Engineer: The target is the bacterial cold shock protein CspB: MHTGTVKFFHDRKGWGFIEREGCGDAFVHFNDIEGEGYRTLARGEKVVFELVQGPKGDKAIRVARRAEA

The starting nanobody is: QVQLQESGGGLVQAGGSLTLSCAVSGLTLGDYAIGWFRQAPGKEREFVAAIRWSSGRTYYTDSVKGRFTISRDNAKNTVFLQMNSLKPEDTAVYYCAAVKAYGNYFQTDDDDYSYWGQGTQVTVSS

In silico complex, binder last:
Amino acid sequence: MHTGTVKFFHDRKGWGFIEREGCGDAFVHFNDIEGEGYRTLARGEKVVFELVQGPKGDKAIRVARRAEA
Amino acid sequence: QVQLQESGGGLVQAGGSLTLSCAVSGLTLGDYAIGWFRQAPGKEREFVAAIRWSSGRTYYTDSVKGRFTISRDNAKNTVFLQMNSLKPEDTAVYYCAAVKAYGNYFQTDDDDYSYWGQGTQVTVSS
Repeated sequence: MHTGTVKFFHDRKGWGFIEREGCGDAFVHFNDIEGEGYRTLARGEKVVFELVQGPKGDKAIRVARRAEA
Repeated sequence: QVQLQESGGGLVQAGGSLTLSCAVSGLTLGDYAIGWFRQAPGKEREFVAAIRWSSGRTYYTDSVKGRFTISRDNAKNTVFLQMNSLKPEDTAVYYCAAVKAYGNYFQTDDDDYSYWGQGTQVTVSS
């Protein structure tokens, strides 16, 4: 499991990027955000996720909001 | 204003070669990836190749690997698609497109790209 901070998320397009400490940003698609209802993220939210590294680059899956601090 | 202008399309025999160009204006290209998409008659537009402007890193769809090469000319703000060993199934309208790049991830869905050219026809005859 990896942790990061949402850099931005385009609600209408359904994708964004997660910033990681000392690492490059990871891509996130709305289909890979866990939870019910409209799957979206907000800038600055802390998240946990699985990282997939492939030929297209780094992608976050099973993205969940990290509670509190 | 942002403009992407494709050129270099045409008719070519199977096995032949063709080079497409995409001239870009109105963008600070260092923050962008430039991609090529194609749309054959009766089919959905599909990803072909992309290049990240700043790094020169590239990504290709499997059906064109080893045959197509995407490259850029920094001084001319132009992206090229060198197409070799062309097949009739490569016949399509080819579009260049731009998307703001983050991290190392290549977006391959046309819905993710922000700016589009008008397209250039490539026809490969047998």

Analyst: Every structure and effect on binding here is a computed prediction, plausible but not measured.

Engineer: Numbering each chain sequentially, is the binder substitution Y102F an upgrade over the starting design?

Analyst: No, it's predicted to be a sideways move, so the start remains the running best. In CDR3, either ring rests against target K7, F8 and F17, which suggests the tyrosine hydroxyl adds little.

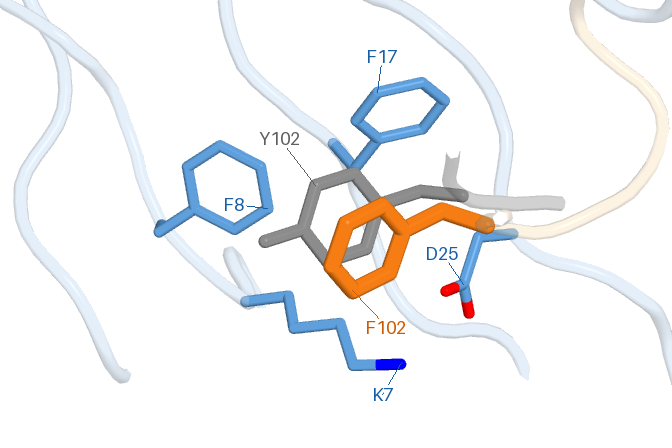
Y102F beside target K7, F8, F17 and D25, with the old side chain gray, the new one orange and target residues blue. The close-ups each come from a single predicted structure, whose polar contacts are dashed; the text counts only contacts that most of the models share.

Engineer: Evaluate G103E: better binder, worse binder, or equivalent?

Analyst: A far worse binder, by prediction. This CDR3 glycine only grazes target D25, and the mutant has no reliable placement on CspB. Glutamate may repel that aspartate, or the loop may have no room for a side chain.

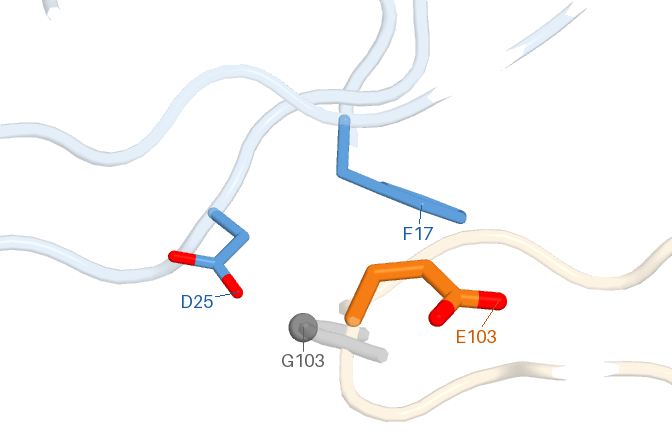
G103E with target F17 and D25.

Engineer: Should N104G go into the affinity-maturation round?

Analyst: No; it seems to undermine predicted binding severely. N104 in CDR3 lies against target G57 and D58 and hydrogen-bonds to the D58 backbone. Glycine removes the amide side chain, a likely anchor for the loop, and no dependable complex emerges.

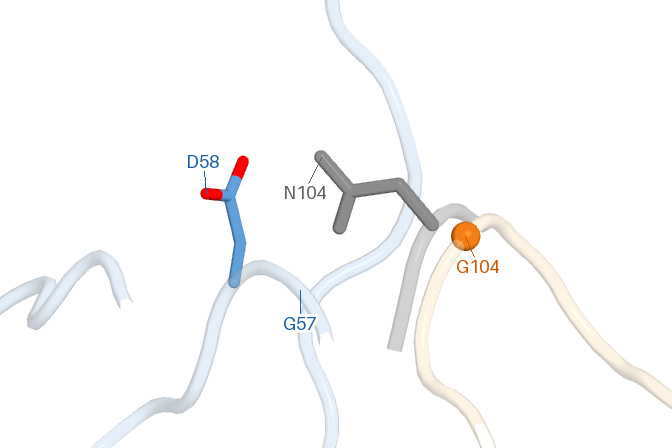
N104G with target G57 and D58.

Engineer: If the running best acquires D112F, which direction would binding move?

Analyst: Probably nowhere; the prediction stays flat, and D112 is kept. This CDR3 aspartate touches target W15 and hydrogen-bonds to it. Phenylalanine gives up that bond but packs against both W15 and target F27, while binder Q107 loses its contact with W15. The gain and losses may roughly cancel.

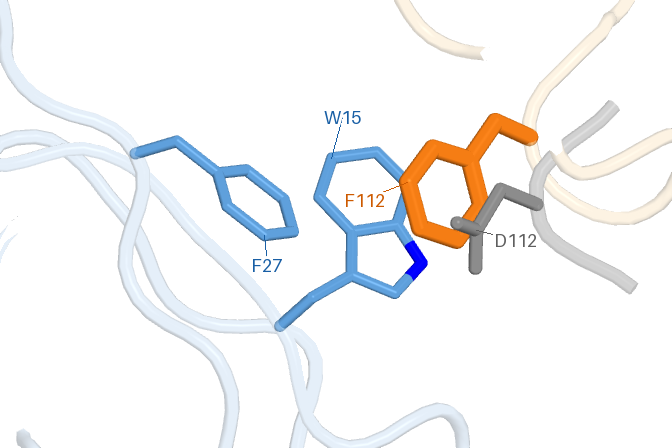
D112F with target W15 and F27.

Engineer: Is N104Y with Q107E an upgrade over the running best?

Analyst: No, it's a large predicted downgrade, with no trustworthy bound arrangement. In CDR3, a bulky ring replaces the asparagine that bonds to target D58, and a negative charge replaces the neutral glutamine against target W15. Either could hurt, though N104G already shows that position 104 is sensitive.

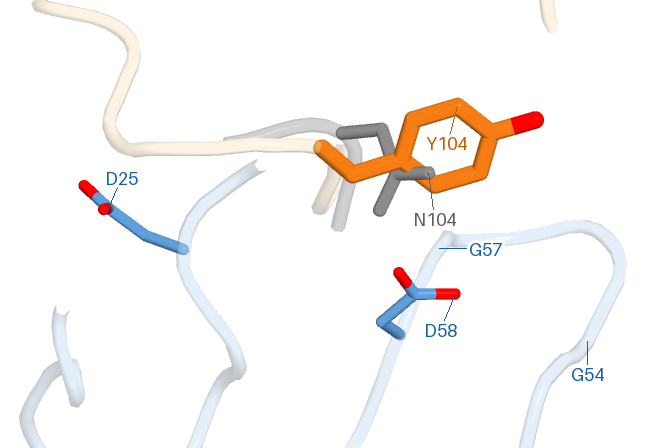
N104Y with target D25, G54, G57 and D58.

Engineer: How does G103M with D111L rate: better, worse, or equivalent?

Analyst: Far worse in modelled binding. The original CDR3 residues only brush the target, G103 at its D25 and D111 at its K13, yet the mutant cannot be placed with confidence. Methionine is uncharged, so bulk at 103 may be trouble enough, but D111L could share the blame.

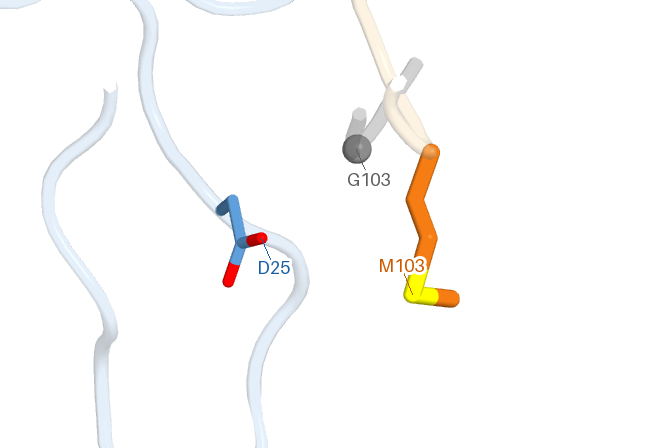
G103M with target D25.

Engineer: Should Y59E with Y105E go into affinity maturation?

Analyst: No; the pair is expected to weaken binding greatly. Y59 in CDR2 covers target P55 and K56, while Y105 in CDR3 meets target F17, F27, K56 and G57. The mutant's position is uncertain. Glutamates might seem suited to the lysine, but they remove two broad rings and probably put a charge against nonpolar phenylalanines.

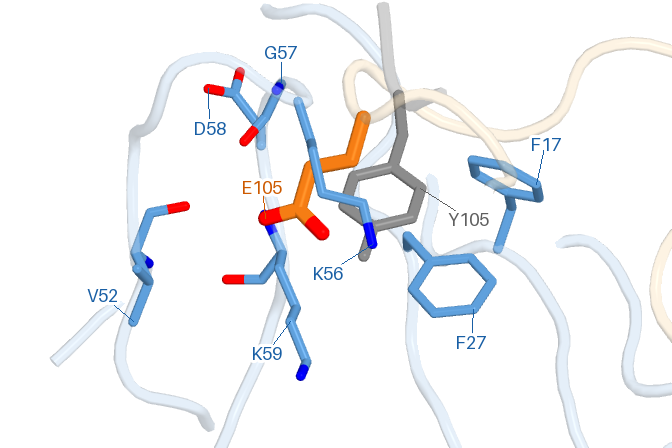
Y105E laid onto the earlier design's pose, with target F17, F27, V52 and K56 through K59.

Engineer: Suppose the running best gains G103P. Which way does binding go?

Analyst: Sharply downward, the prediction says. Glycine's faint contact with target D25 gives way to an unresolved binding mode. Proline restricts the backbone, and with glutamate and methionine also in poor mutants, CDR3 may need glycine's small size or flexibility here.

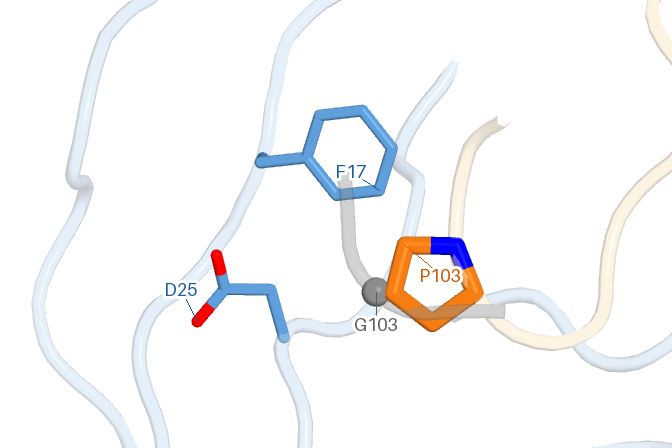
G103P with target F17 and D25.

Engineer: Would N104Y with T108G be an upgrade?

Analyst: No, it's a steep computed downgrade, without a convincing complex. Both CDR3 side chains normally make hydrogen bonds, N104 to the target's D58 backbone and T108 to target K56, which it also lies against. Losing them plausibly loosens the loop, but this mutant doesn't separate their contributions.

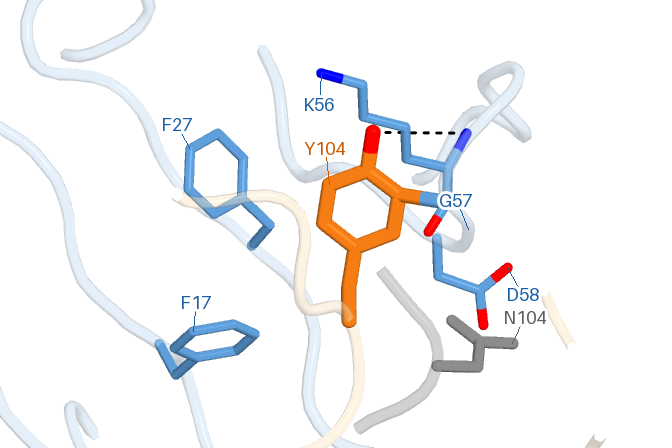
N104Y with target F17, F27, K56, G57 and D58.

Engineer: Evaluate S55G with F106I: better binder, worse binder, or equivalent?

Analyst: A better binder, as predicted, and both substitutions enter the running best. Position 55 in CDR2 has no lasting target contact before or after. In CDR3, isoleucine loses phenylalanine's packing against target K56 but keeps the hydrogen bond between their backbones, which needs no particular side chain. Elsewhere, binder R57 now meets target G57, and binder D111 gains a backbone hydrogen bond to target K13. The loops may settle more favorably, though neither substitution can take the credit alone.

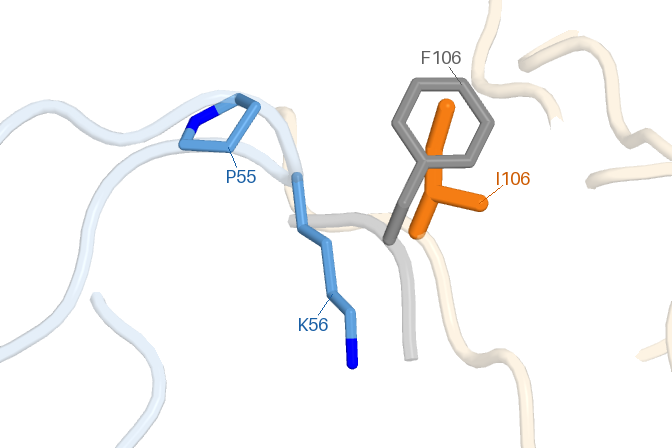
F106I with target P55 and K56.

Engineer: Does Y102I belong in the affinity-maturation round?

Analyst: No; it seems to damage predicted binding badly. In the running best, this CDR3 tyrosine spans target K7, F8, F17 and D25, whereas the mutant finds no secure placement. Since phenylalanine is tolerated, the site probably wants a flat aromatic ring, which branched isoleucine cannot imitate despite being hydrophobic.

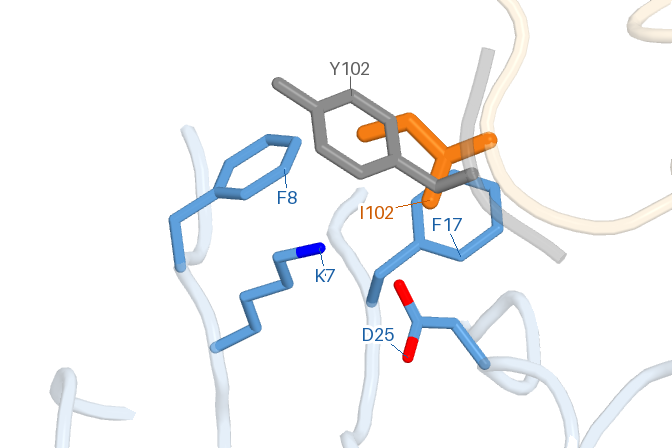
Y102I with target K7, F8, F17 and D25.

Engineer: If the running best takes on N104L and D112H, where does binding move?

Analyst: Far downward, by prediction. In CDR3, N104 hydrogen-bonds to target D58, including its backbone, while the similarly sized but nonpolar leucine merely skims target K56 and G57. H112 keeps the bond and packing with target W15 and reaches target F27, but forfeits the salt bridge D112 now makes with target K13. Binder R57 and Q107 also lose their packing against target G57 and W15, respectively. The missing amide is a likely cause, though the missing charge may contribute.

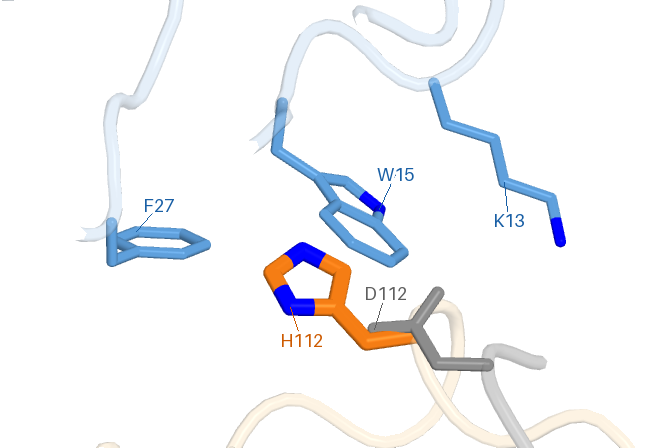
D112H with target K13, W15 and F27.

Engineer: Is Y102L with T108S an upgrade over the running best?

Analyst: No, it's modelled as a major downgrade, and its contacts are too uncertain to read. Leucine removes the CDR3 ring lying against target K7, F8, F17 and D25. Serine keeps a hydroxyl that could bond to target K56 but lacks threonine's methyl group. Losing the ring would fit the Y102I result, without clearing T108S.

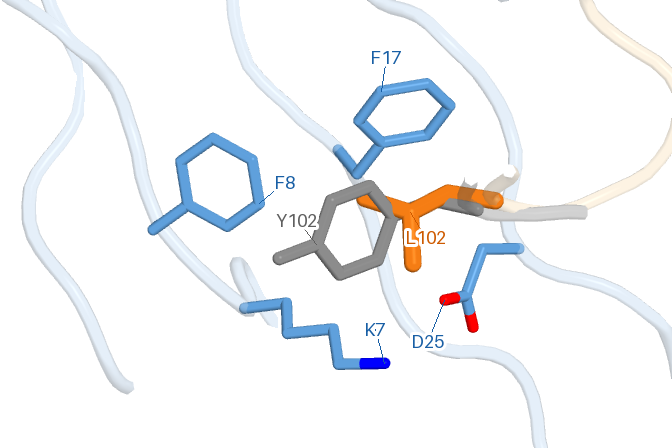
Y102L with target K7, F8, F17 and D25.

Engineer: Is the mutant with Y105F and D111E better, worse, or equivalent?

Analyst: Equivalent in predicted binding, so neither CDR3 substitution is kept. F105 retains tyrosine's contacts with target F17, F27, K56 and G57, suggesting that the ring does the work. The longer E111 loses the backbone hydrogen bond to target K13 and hardly reaches that residue, with no evident net cost to the pair.

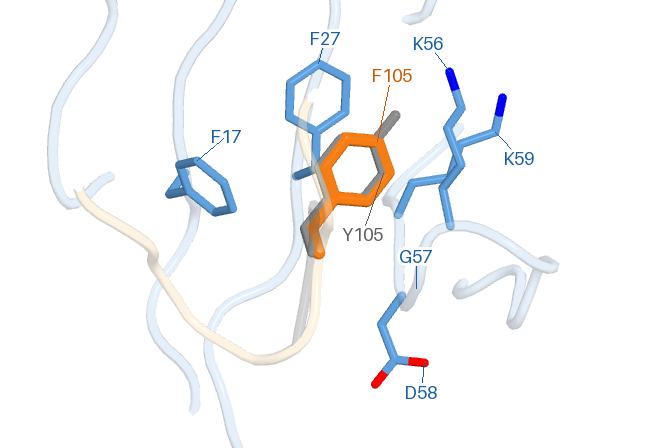
Y105F with target F17, F27 and K56 through K59.

Engineer: Should Y105W go into the affinity-maturation round?

Analyst: Yes; it seems to boost predicted binding, and it joins the running best. Tryptophan keeps this CDR3 position's contacts with target F17, F27, K56 and G57 and extends to D58 and K59. Its larger double ring probably covers the patch more fully, outweighing the contact that binder R57 loses with target G57.

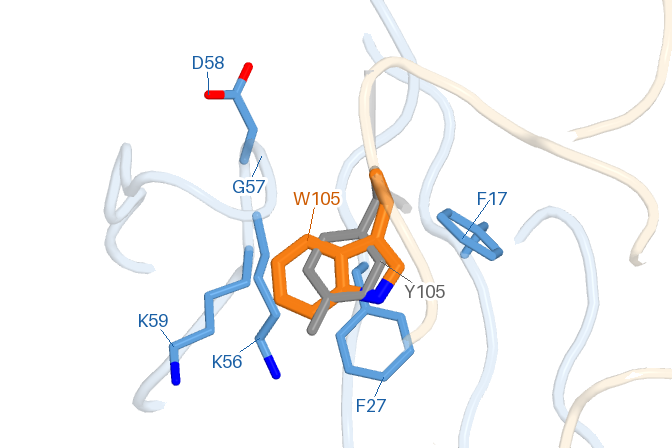
Y105W with target F17, F27 and K56 through K59.

Engineer: With Y59K and W105K added, which direction would binding take?

Analyst: Steeply downward, most likely, with no credible bound structure predicted. CDR2 loses its ring against target P55 and K56, and CDR3 loses its ring across target F17, F27 and K56 through K59. Flexible lysines offer no flat face and may be repelled by the target's own lysines. Charges of either sign fare poorly when placed at both positions together.

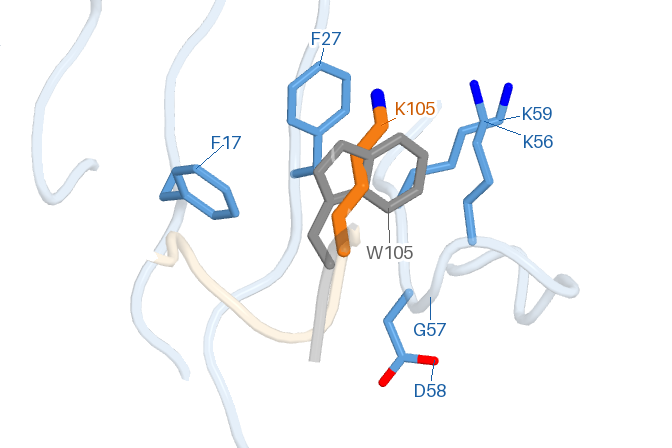
W105K laid onto the earlier design's pose, with target F17, F27 and K56 through K59.

Engineer: Is G30S with R52L an upgrade?

Analyst: Yes, it's a predicted upgrade, and both pass into the running best. Neither position 30 in CDR1 nor position 52 in CDR2 touches the target consistently, before or after. The contacts don't explain the gain or reveal which substitution matters.

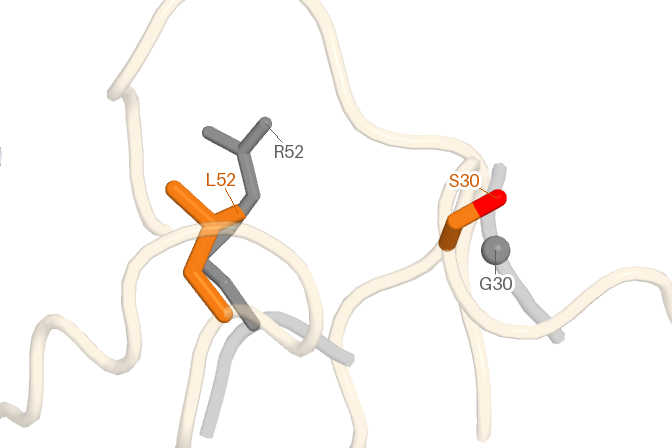
G30S and R52L, with no target residue near enough to be drawn.

Engineer: Evaluate Y102L with T108D: better binder, worse binder, or equivalent?

Analyst: A far worse binder, as computed. In CDR3, L102 still meets target F8 and F17 but loses K7. D108 replaces threonine's hydrogen bond to target K56 with packing and a salt bridge. Meanwhile, hydrogen bonds vanish between binder R57 and the target's P55 backbone, binder D111 and target K13, and binder D112 and target W15. An attractive new charge pair apparently cannot make up for the wider disruption.

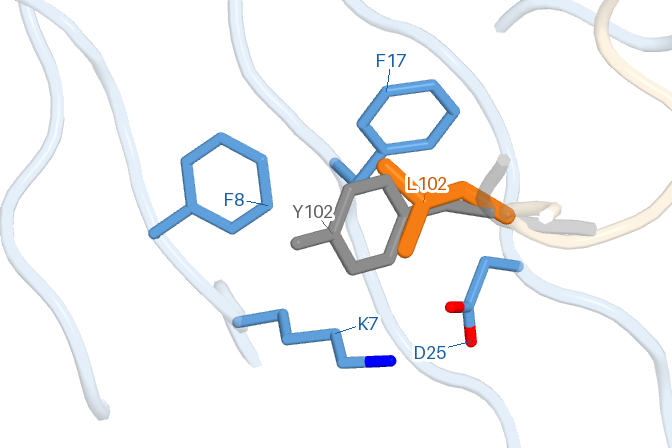
Y102L with target K7, F8, F17 and D25.

Engineer: Which design is best overall?

Analyst: The one carrying G30S, R52L, S55G, Y105W and F106I, which is predicted to bind far better than the start, with a confidently modelled interface.

Its sequence is: QVQLQESGGGLVQAGGSLTLSCAVSGLTLSDYAIGWFRQAPGKEREFVAAILWSGGRTYYTDSVKGRFTISRDNAKNTVFLQMNSLKPEDTAVYYCAAVKAYGNWIQTDDDDYSYWGQGTQVTVSS

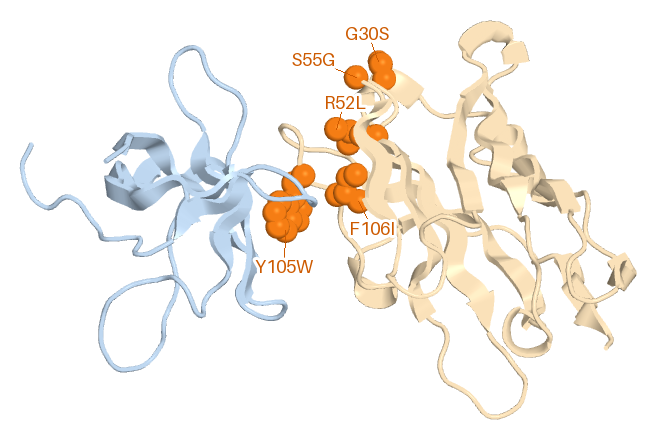
The whole final complex, with the target pale blue, the binder pale orange and the side chains that differ from the start as orange spheres.

Engineer: What does this target want from a binder?

Analyst: The predictions favor a CDR3 that lays aromatic rings on the target's exposed phenylalanines. That means tyrosine or phenylalanine at 102, against target K7, F8 and F17, and preferably tryptophan at 105, across target F17, F27 and K56 through K59. Between the rings, they favor glycine at 103 and asparagine at 104, which hydrogen-bonds to target D58.

Around that core, binder T108 and the I106 backbone bond to target K56. Binder Q107 and D112 meet target W15, while binder D111 and D112 engage target K13, although 112 also accepts phenylalanine. From CDR2, Y59 rests on target P55 and K56, and R57 bonds to the target backbone at G54 and P55. Positions without direct contact deserve attention too, given the predicted gain from G30S with R52L.

The predictions argue against aliphatic side chains at 102, replacing G103 or N104, and putting charges at 59 and 105 together.